Substitutions in a nanobody against a Toprim domain-containing protein

The target is a Toprim domain-containing protein from Candidatus Woesearchaeota.

Target sequence: MILVPRRTNPKNIPDLDKIINWWKTLKKASLKNIIIVQRKRDSKALLNLRCKNVIYETKPLEDFIEKVYNKQKPVILLYDGTRPGDKAAEKIKSLLQQRKIKVNTRFRKLLYTFKDRTIAGIWKTIKRNAGSIRVQKELPLM

Starting nanobody, numbered sequentially rather than by an antibody scheme: QVQLVESGGGLVQAGGSLRLSCAASGSISLALRMGWYRQAPGKQRELVAAIVLEVRQNYADSVKGRFTLSRDNAKNTVYLQMNSLKPEDTAVYYCNVRRRGDYWGQGTQVTVSS

Folding the sequences together gives this model.
């Protein structure tokens, strides 16, 4: 077993520093951009990560695009880095670009460099690694 | 690697104040949690105050309203302002930074005389 690939180690998360950098950069960018995610669950994950201006896709899609257009802000498009996420992201990106809305896909493209490429999974990874002593049972804030 | 050096401990009379500093000699920009723990003789190490996910501040019940945690990003330093000190605050105070695991300072002694 010495020369075989190591099993996963609970504390050995090879992406962690990249995920934290991605998160902190995204959080800063969220102050001046609308972040669009696919699902309500994903928006909750980013809000737990203290991102601002997060909205999720709603139907009818035409009404959703109009709502985004009326905000007059550039967009960070942040669907999961999965095949279904790719298809959904391309559809939204095309519709936004037809309205001449600036669309940043860089944060989504970085998801492909992570082992867990879902927004909900990234939240769980960050939460787990932040919450050693009593993070899940935080003491009251002043 | 992160190295942490605490300072600002000492002997103070009850009701007095101290400010602890924790200087980091490595990037703490990736830290998920930063804070202070303390250990009195014969007791287990306990949380005093921490900043989690850059915004959420947690305080032990025994120090709420008396201690204030703060951070100076330009100096890569974390502070603990301790006011209205009591003899039961006497302990070694340790700086902690969590990134992939925990990093600890060597500790600084705080002694509060009555």
């Amino acid at each position: 077993m010495i020369l075989v690939p190591r099993r996963t180690n609970p504390k050995n998360i090879p992406d962690l520093d990249k995920i934290i950098n991605w998160w902190k950069t995204l959080k800063k960018a969220s102050l001046k951009n609308i972040i669009i995610v696919q699902r309500k669950r994903d928006s909750k994950a980013l809000l737990n990560l203290r991102c601002k201006n997060v909205i999720y896709e709603t139907k009818p899609l035409e009404d959703f695009i109009e709502k985004v257009y009326n905000k007059q802000k550039p967009v960070i498009l942040l669907y999961d880095g999965t095949r279904p996420g790719d298809k959904a992201a391309e559809k939204i990106k095309s519709l936004l670009q037809q309205r001449k809305i600036k669309v940043n896909t860089r944060f989504r493209k970085l998801l492909y460099t992570f082992k867990d490429r879902t927004i909900a999974g990234i939240w769980k990874t960050i939460k787990r690694n932040a919450g050693s002593i009593r993070v899940q049972k935080e003491l009251p804030l002043m | 690697q992160v190295q942490l050096v605490e300072s600002g401990g000492g002997l103070v009379q009850a009701g007095g104040s101290l400010r602890l500093s924790c200087a980091a000699s490595g990037s703490i920009s990736l830290a998920l949690r930063m804070g202070w723990y303390r250990q009195a003789p014969g007791k287990q190490r306990e949380l005093v105050a921490a900043i989690v996910l850059e915004v959420r501040q947690n305080y032990a019940d025994s120090v709420k309203g008396r201690f204030t945690l703060s951070r100076d990003n330009a100096k890569n330093t974390v502070y603990l302002q301790m006011n209205s000190l009591k003899p039961e605050d006497t302990a070694v105070y340790y700086c902690n930074v969590r990134r992939r695991g925990d990093y600890w300072g060597q500790g600084t002694q705080v002694t509060v005389s009555s």

All structures and changes in binding here are predictions, not measurements.

The first step, A31->E + L53->I, decreases the binder's predicted affinity. In CDR1, A31 has no stable contact, and glutamate only grazes target K24. In CDR2, isoleucine keeps the leucine's contact with target W23 and adds A130, while the binder repositions. These contacts do not explain the loss, and the starting design remains the parent sequence.

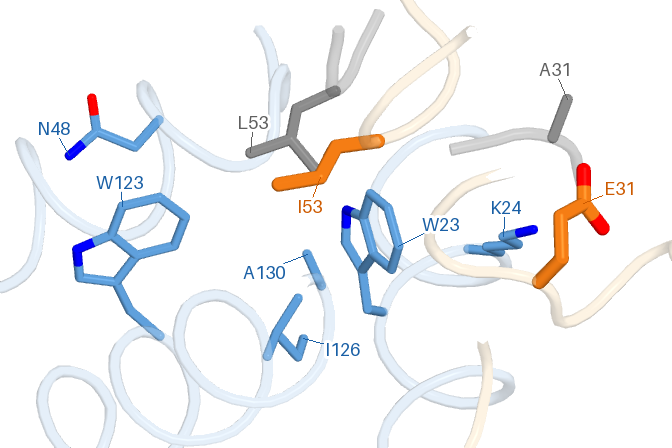
L53->I and A31->E near target W23, K24 and A130, with old side chains in gray, new ones in orange and target residues in blue. The close-ups each come from a single predicted structure, whose polar contacts are dashed; the text follows the consensus of the predictions, so the two can differ.

The S29->K + Y59->M variant is predicted to bind about as well as the parent sequence. Binder position 29 hydrogen-bonds to target K24 through its backbone, which lysine can do just as serine does. Neither residue at binder position 59 makes a lasting contact. The pair is not kept.

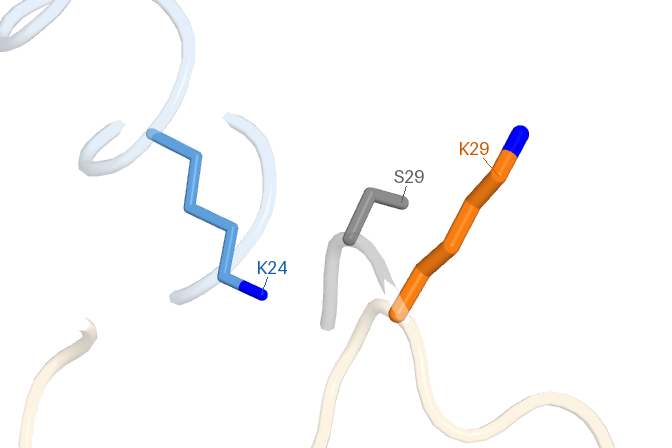
S29->K beside target K24.

For predicted binding, L30->D + Q57->Y is very harmful, and the variant cannot be placed reliably on the target. Binder L30 lies against target D17 and I20, whereas Q57 has no stable contact. Aspartate would remove a hydrophobic contact and bring negative charge close to D17, a plausible reason to lose the fit.

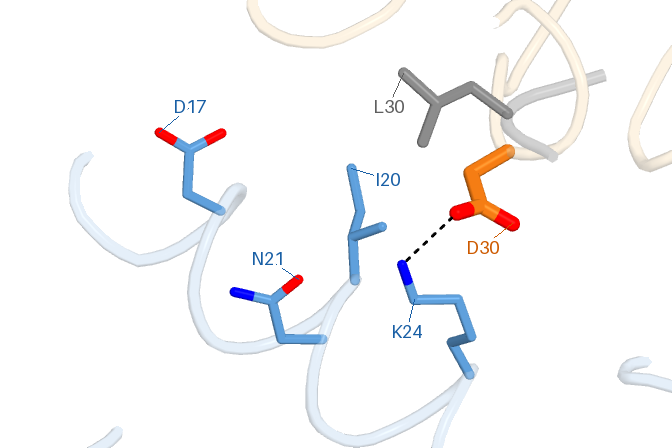
L30->D near target D17, I20, N21 and K24.

In the mutant L32->S + R33->G, predicted binding is greatly diminished, again with no dependable placement. Binder L32 sits against target I20, N129 and A130, and R33 skims A130, S132 and I133. A small polar serine is a poor replacement on this largely nonpolar patch, and glycine may also loosen CDR1.

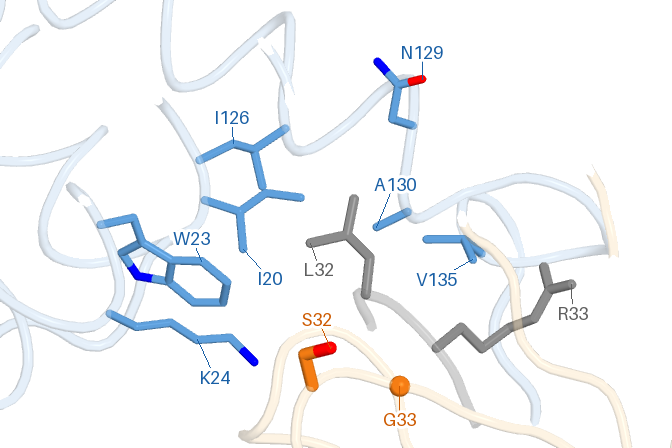
L32->S and R33->G, overlaid on the parent's pose, near target I20, N129 and A130.

With L32->S + V55->S introduced, the computed affinity falls steeply and the binding position is uncertain. Here serines replace both the leucine and binder V55, which rests against target R50. Two large losses now share L32->S, which points to that leucine without isolating it.

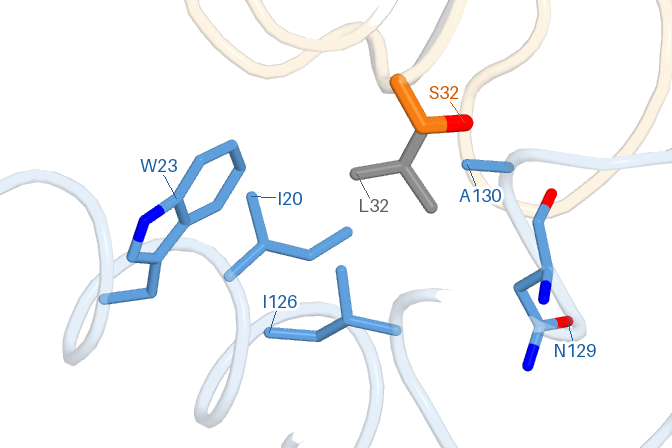
L32->S, overlaid on the parent's pose, near target I20, I126, N129 and A130.

In modelled binding, the L32->V + L53->Y variant is impaired. Valine keeps the binder's contacts with target I20, N129 and A130, consistent with a milder loss than either serine variant suffers. Tyrosine extends from target W23 to L49, W123, I126 and A130, but touching more residues does not guarantee a better fit. The parent sequence keeps both leucines.

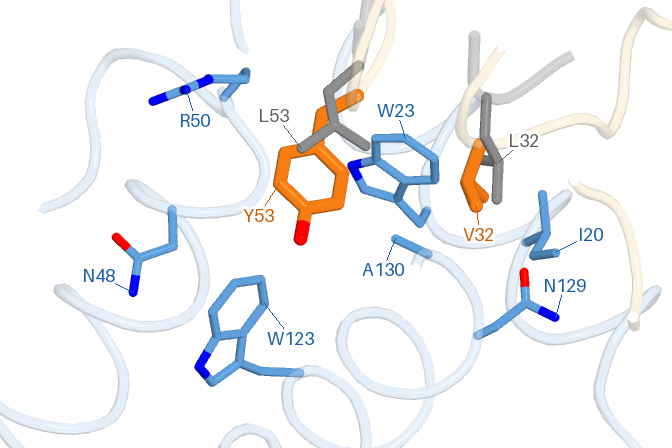
L53->Y and L32->V among target I20, W23, W123, N129 and A130.

The S29->Y + L30->W change leaves predicted affinity essentially unaltered. Tyrosine retains the backbone hydrogen bond to target K24 and also leans on that lysine. Tryptophan covers target D17 and I20, as leucine does, and reaches N21 as the binder resettles. Both sites seem to have room for a ring, but neither substitution is carried forward.

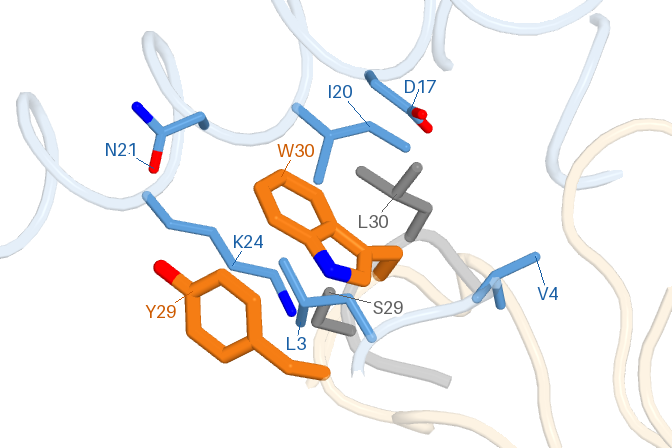
L30->W and S29->Y near target D17, I20, N21 and K24, with the old binder overlaid on the new pose.

Next to the parent sequence, the R56->F + R100->N variant is predicted to bind better. Binder R56 sits close to target R50, a like charge, whereas phenylalanine lies against R50, E138 and L139. Trading repulsion for surface contact probably helps. In CDR3, R100 gives up contact with target L16 and a salt bridge to D17, and asparagine only brushes K11, N12, I13 and D17.

The binder also moves: its V52 meets target I133, its L53 meets I126, and its E54 loses a salt bridge to K27. The gain belongs to the pair, and this variant becomes the parent sequence.

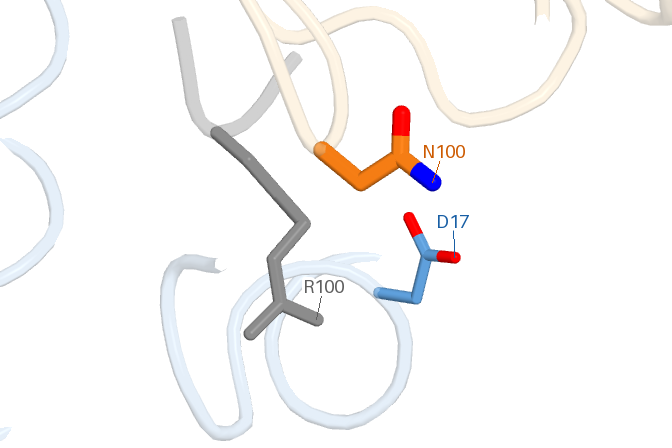
R100->N beside target D17, with the old binder overlaid on the new pose.

For predicted binding, R33->N + D102->G is very harmful, leaving no trustworthy arrangement of the complex. Binder R33 now hydrogen-bonds to the backbone of target A130 and lies along I133, and asparagine is probably too short to do both. Binder D102 only skims target T8, N9 and P10, though glycine could make CDR3 more flexible.

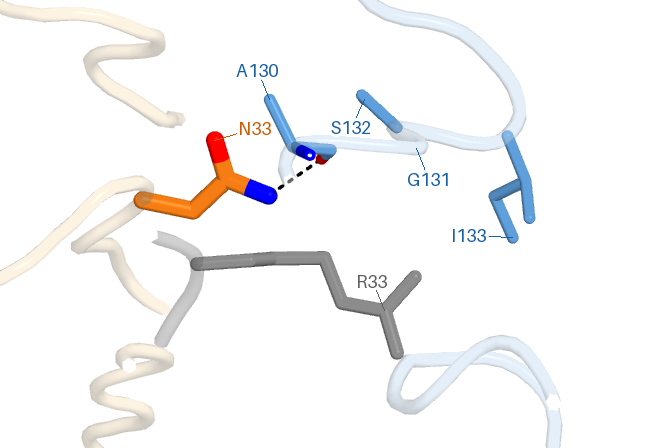
R33->N near target A130, G131, S132 and I133.

In the mutant L30->Y + G101->L, predicted binding is diminished. Binder L30 touches target D17, I20 and N21, but in the altered pose tyrosine keeps only N21. Since tryptophan was tolerated, lost contact with I20 is a likelier cause than size alone. At binder position 101, leucine, like glycine, remains only lightly in touch around target P10 and K11.

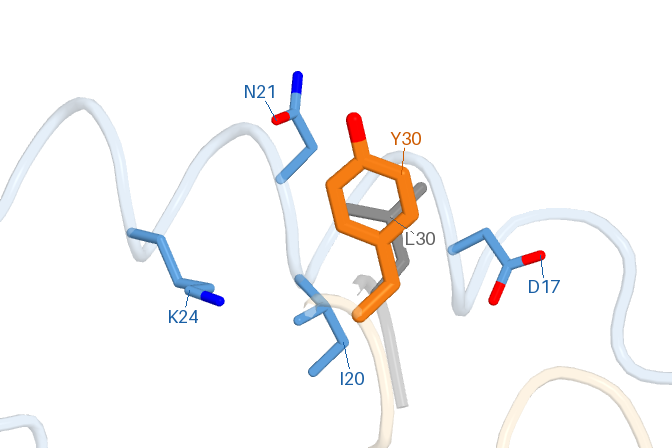
L30->Y near target D17, I20, N21 and K24.

With L30->P + R99->A introduced, the computed affinity falls sharply and no convincing binding position emerges. Proline replaces the leucine lying on target I20 and constrains the CDR1 backbone. Alanine removes the salt bridge from binder R99 to target D17. Either could account for the loss.

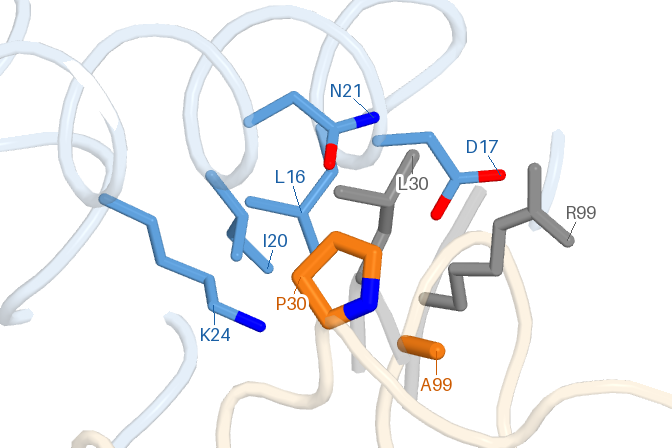
L30->P and R99->A near target L16, D17, I20 and N21.

In modelled binding, the L30->D + R33->G variant is severely impaired and cannot be positioned with confidence. Both substitutions have already appeared in large losses. Together they put an acid near target D17 and I20 and remove the side chain that reaches target A130 and I133, presumably weakening the hold of CDR1 at both places.

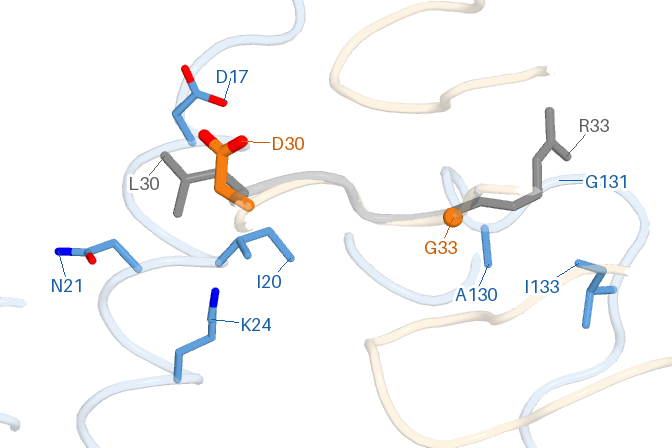
L30->D and R33->G, overlaid on the parent's pose, near target D17, I20, A130 and I133.

The R33->S + F56->L change decreases predicted affinity. Serine loses the hydrogen bond to the backbone of target A130 and hardly reaches I133. Leucine only grazes target N48, R50 and M142, where phenylalanine made firm contact with R50, E138 and L139. The binder moves and finds other contacts, including its R98 with target I133, but these apparently do not make up for the smaller side chains.

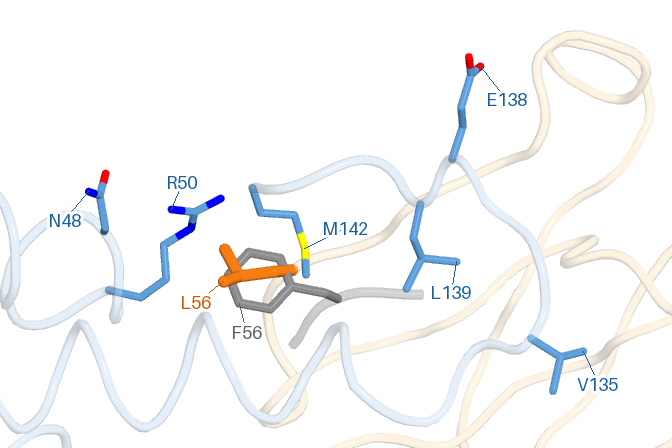
F56->L near target N48, R50, E138, L139 and M142.

Next to the parent sequence, the S29->R + D102->V variant is predicted to bind better. Arginine keeps the backbone hydrogen bond to target K24, despite bringing a like charge nearby. Valine settles against target P10, which aspartate only skimmed, and a nonpolar side chain should suit the proline ring.

As the binder adjusts, its L32 gains target I126. Its R98 gains target L16 and exchanges a hydrogen bond to the backbone of N129 for one to that of K11. Valine offers the clearer explanation, though it is not tested alone. Both substitutions enter the parent sequence.

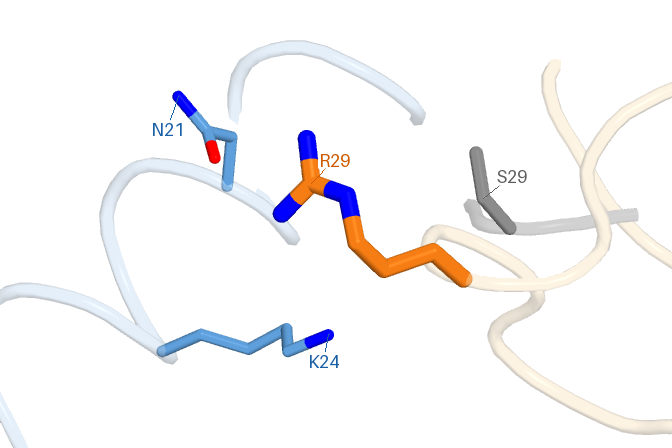
S29->R near target N21 and K24.

For predicted binding, F56->H + R99->Y is very harmful. Histidine keeps the phenylalanine's current contacts with target R50 and I133, though it is more polar. Tyrosine hydrogen-bonds to target D17 but cannot replace the salt bridge. The binder also tilts away from some contacts, including its L32 with target I126. Both R99 replacements accompany large losses, suggesting that the positive charge matters.

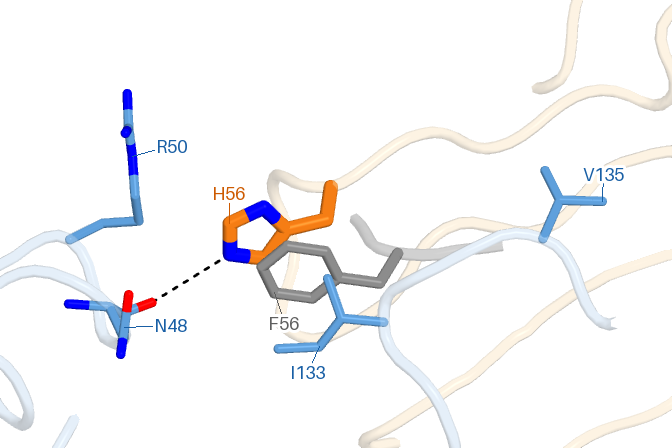
F56->H near target N48, R50, I133 and V135.

In the mutant V55->A + R98->F, predicted binding is greatly diminished. Binder V55 is by now only marginally near target K27 and E138, and alanine touches R50. Phenylalanine contacts target P10, L16 and N129 but cannot supply the arginine's hydrogen bonds to N129 and the K11 backbone. The rearrangement also separates binder L32 from target I126 and brings binder R71 near the like-charged target K24. Nonpolar contact seems a poor exchange here.

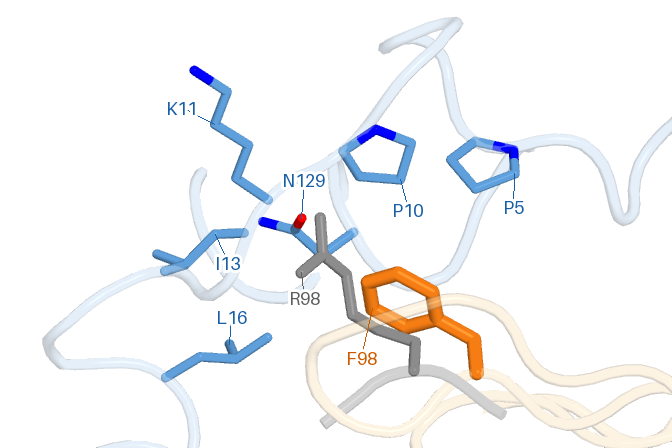
R98->F among target P10, K11, L16 and N129.

With V55->T + G101->Q introduced, the computed affinity rises. Threonine makes no lasting contact, while glutamine lies against target N12, which glycine scarcely reached. Elsewhere, binder E54 gains contact with target W23, and binder R98 lets go of target N129. The longer polar side chain at 101 may suit this polar loop, but its share of the gain is unknown. Both substitutions are kept.

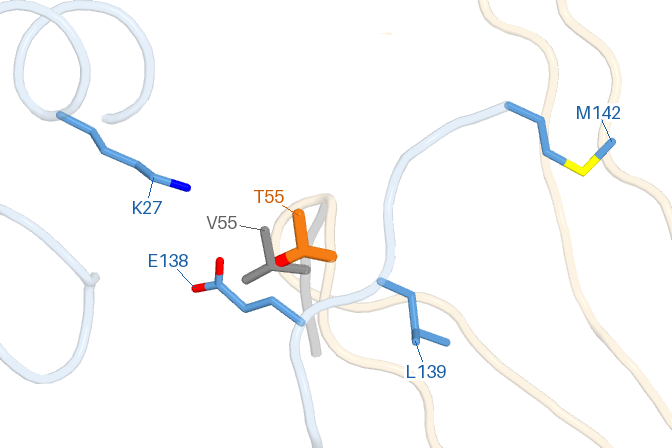
V55->T near target K27, E138, L139 and M142.

This last variant is the best overall and is predicted to bind far better than the start, with a confidently modelled interface. It carries S29->R + V55->T + R56->F + R100->N + G101->Q + D102->V.

Final sequence: QVQLVESGGGLVQAGGSLRLSCAASGSIRLALRMGWYRQAPGKQRELVAAIVLETFQNYADSVKGRFTLSRDNAKNTVYLQMNSLKPEDTAVYYCNVRRNQVYWGQGTQVTVSS

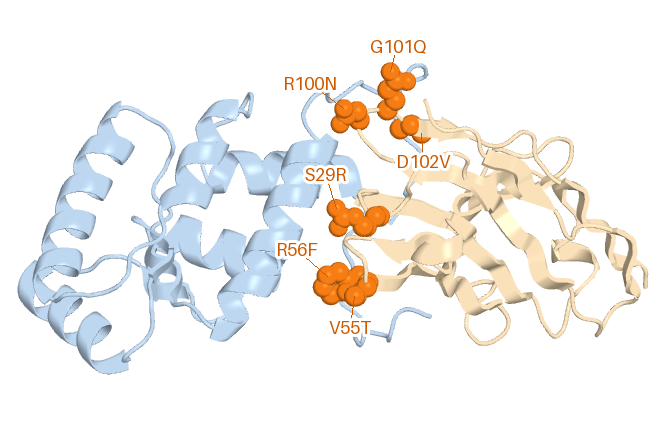
The final complex, with the target in pale blue, the binder in pale orange and side chains that differ from the start as orange spheres.

Bearing in mind that every substitution came with a partner, the predictions favor a hydrophobic center. Binder L30 covers target I20 and N21, L32 fits among L16, I20, I126, N129 and A130, and L53 meets W23, L49 and I126. Leucine is the safest choice at all three, although tryptophan is tolerated at 30. Binder position 56 does best with phenylalanine against target R50.

Around this center, the predictions favor arginine at binder positions 33, 98 and 99. In the final model these reach the backbone of target N129, the backbone of K11 and the charge of D17, respectively, while binder E54 pairs with target K24. Binder N100 hydrogen-bonds to the target backbone at I13, P14, L16 and D17, followed by Q101 against target N12 and the nonpolar V102 against target P10. Binder position 29 bonds through its backbone and accepts varied side chains.

The predictions argue against aspartate or proline at binder position 30, a small polar residue at 32, a short side chain at 33, a positive charge facing target R50, and giving up the arginines at 98 and 99.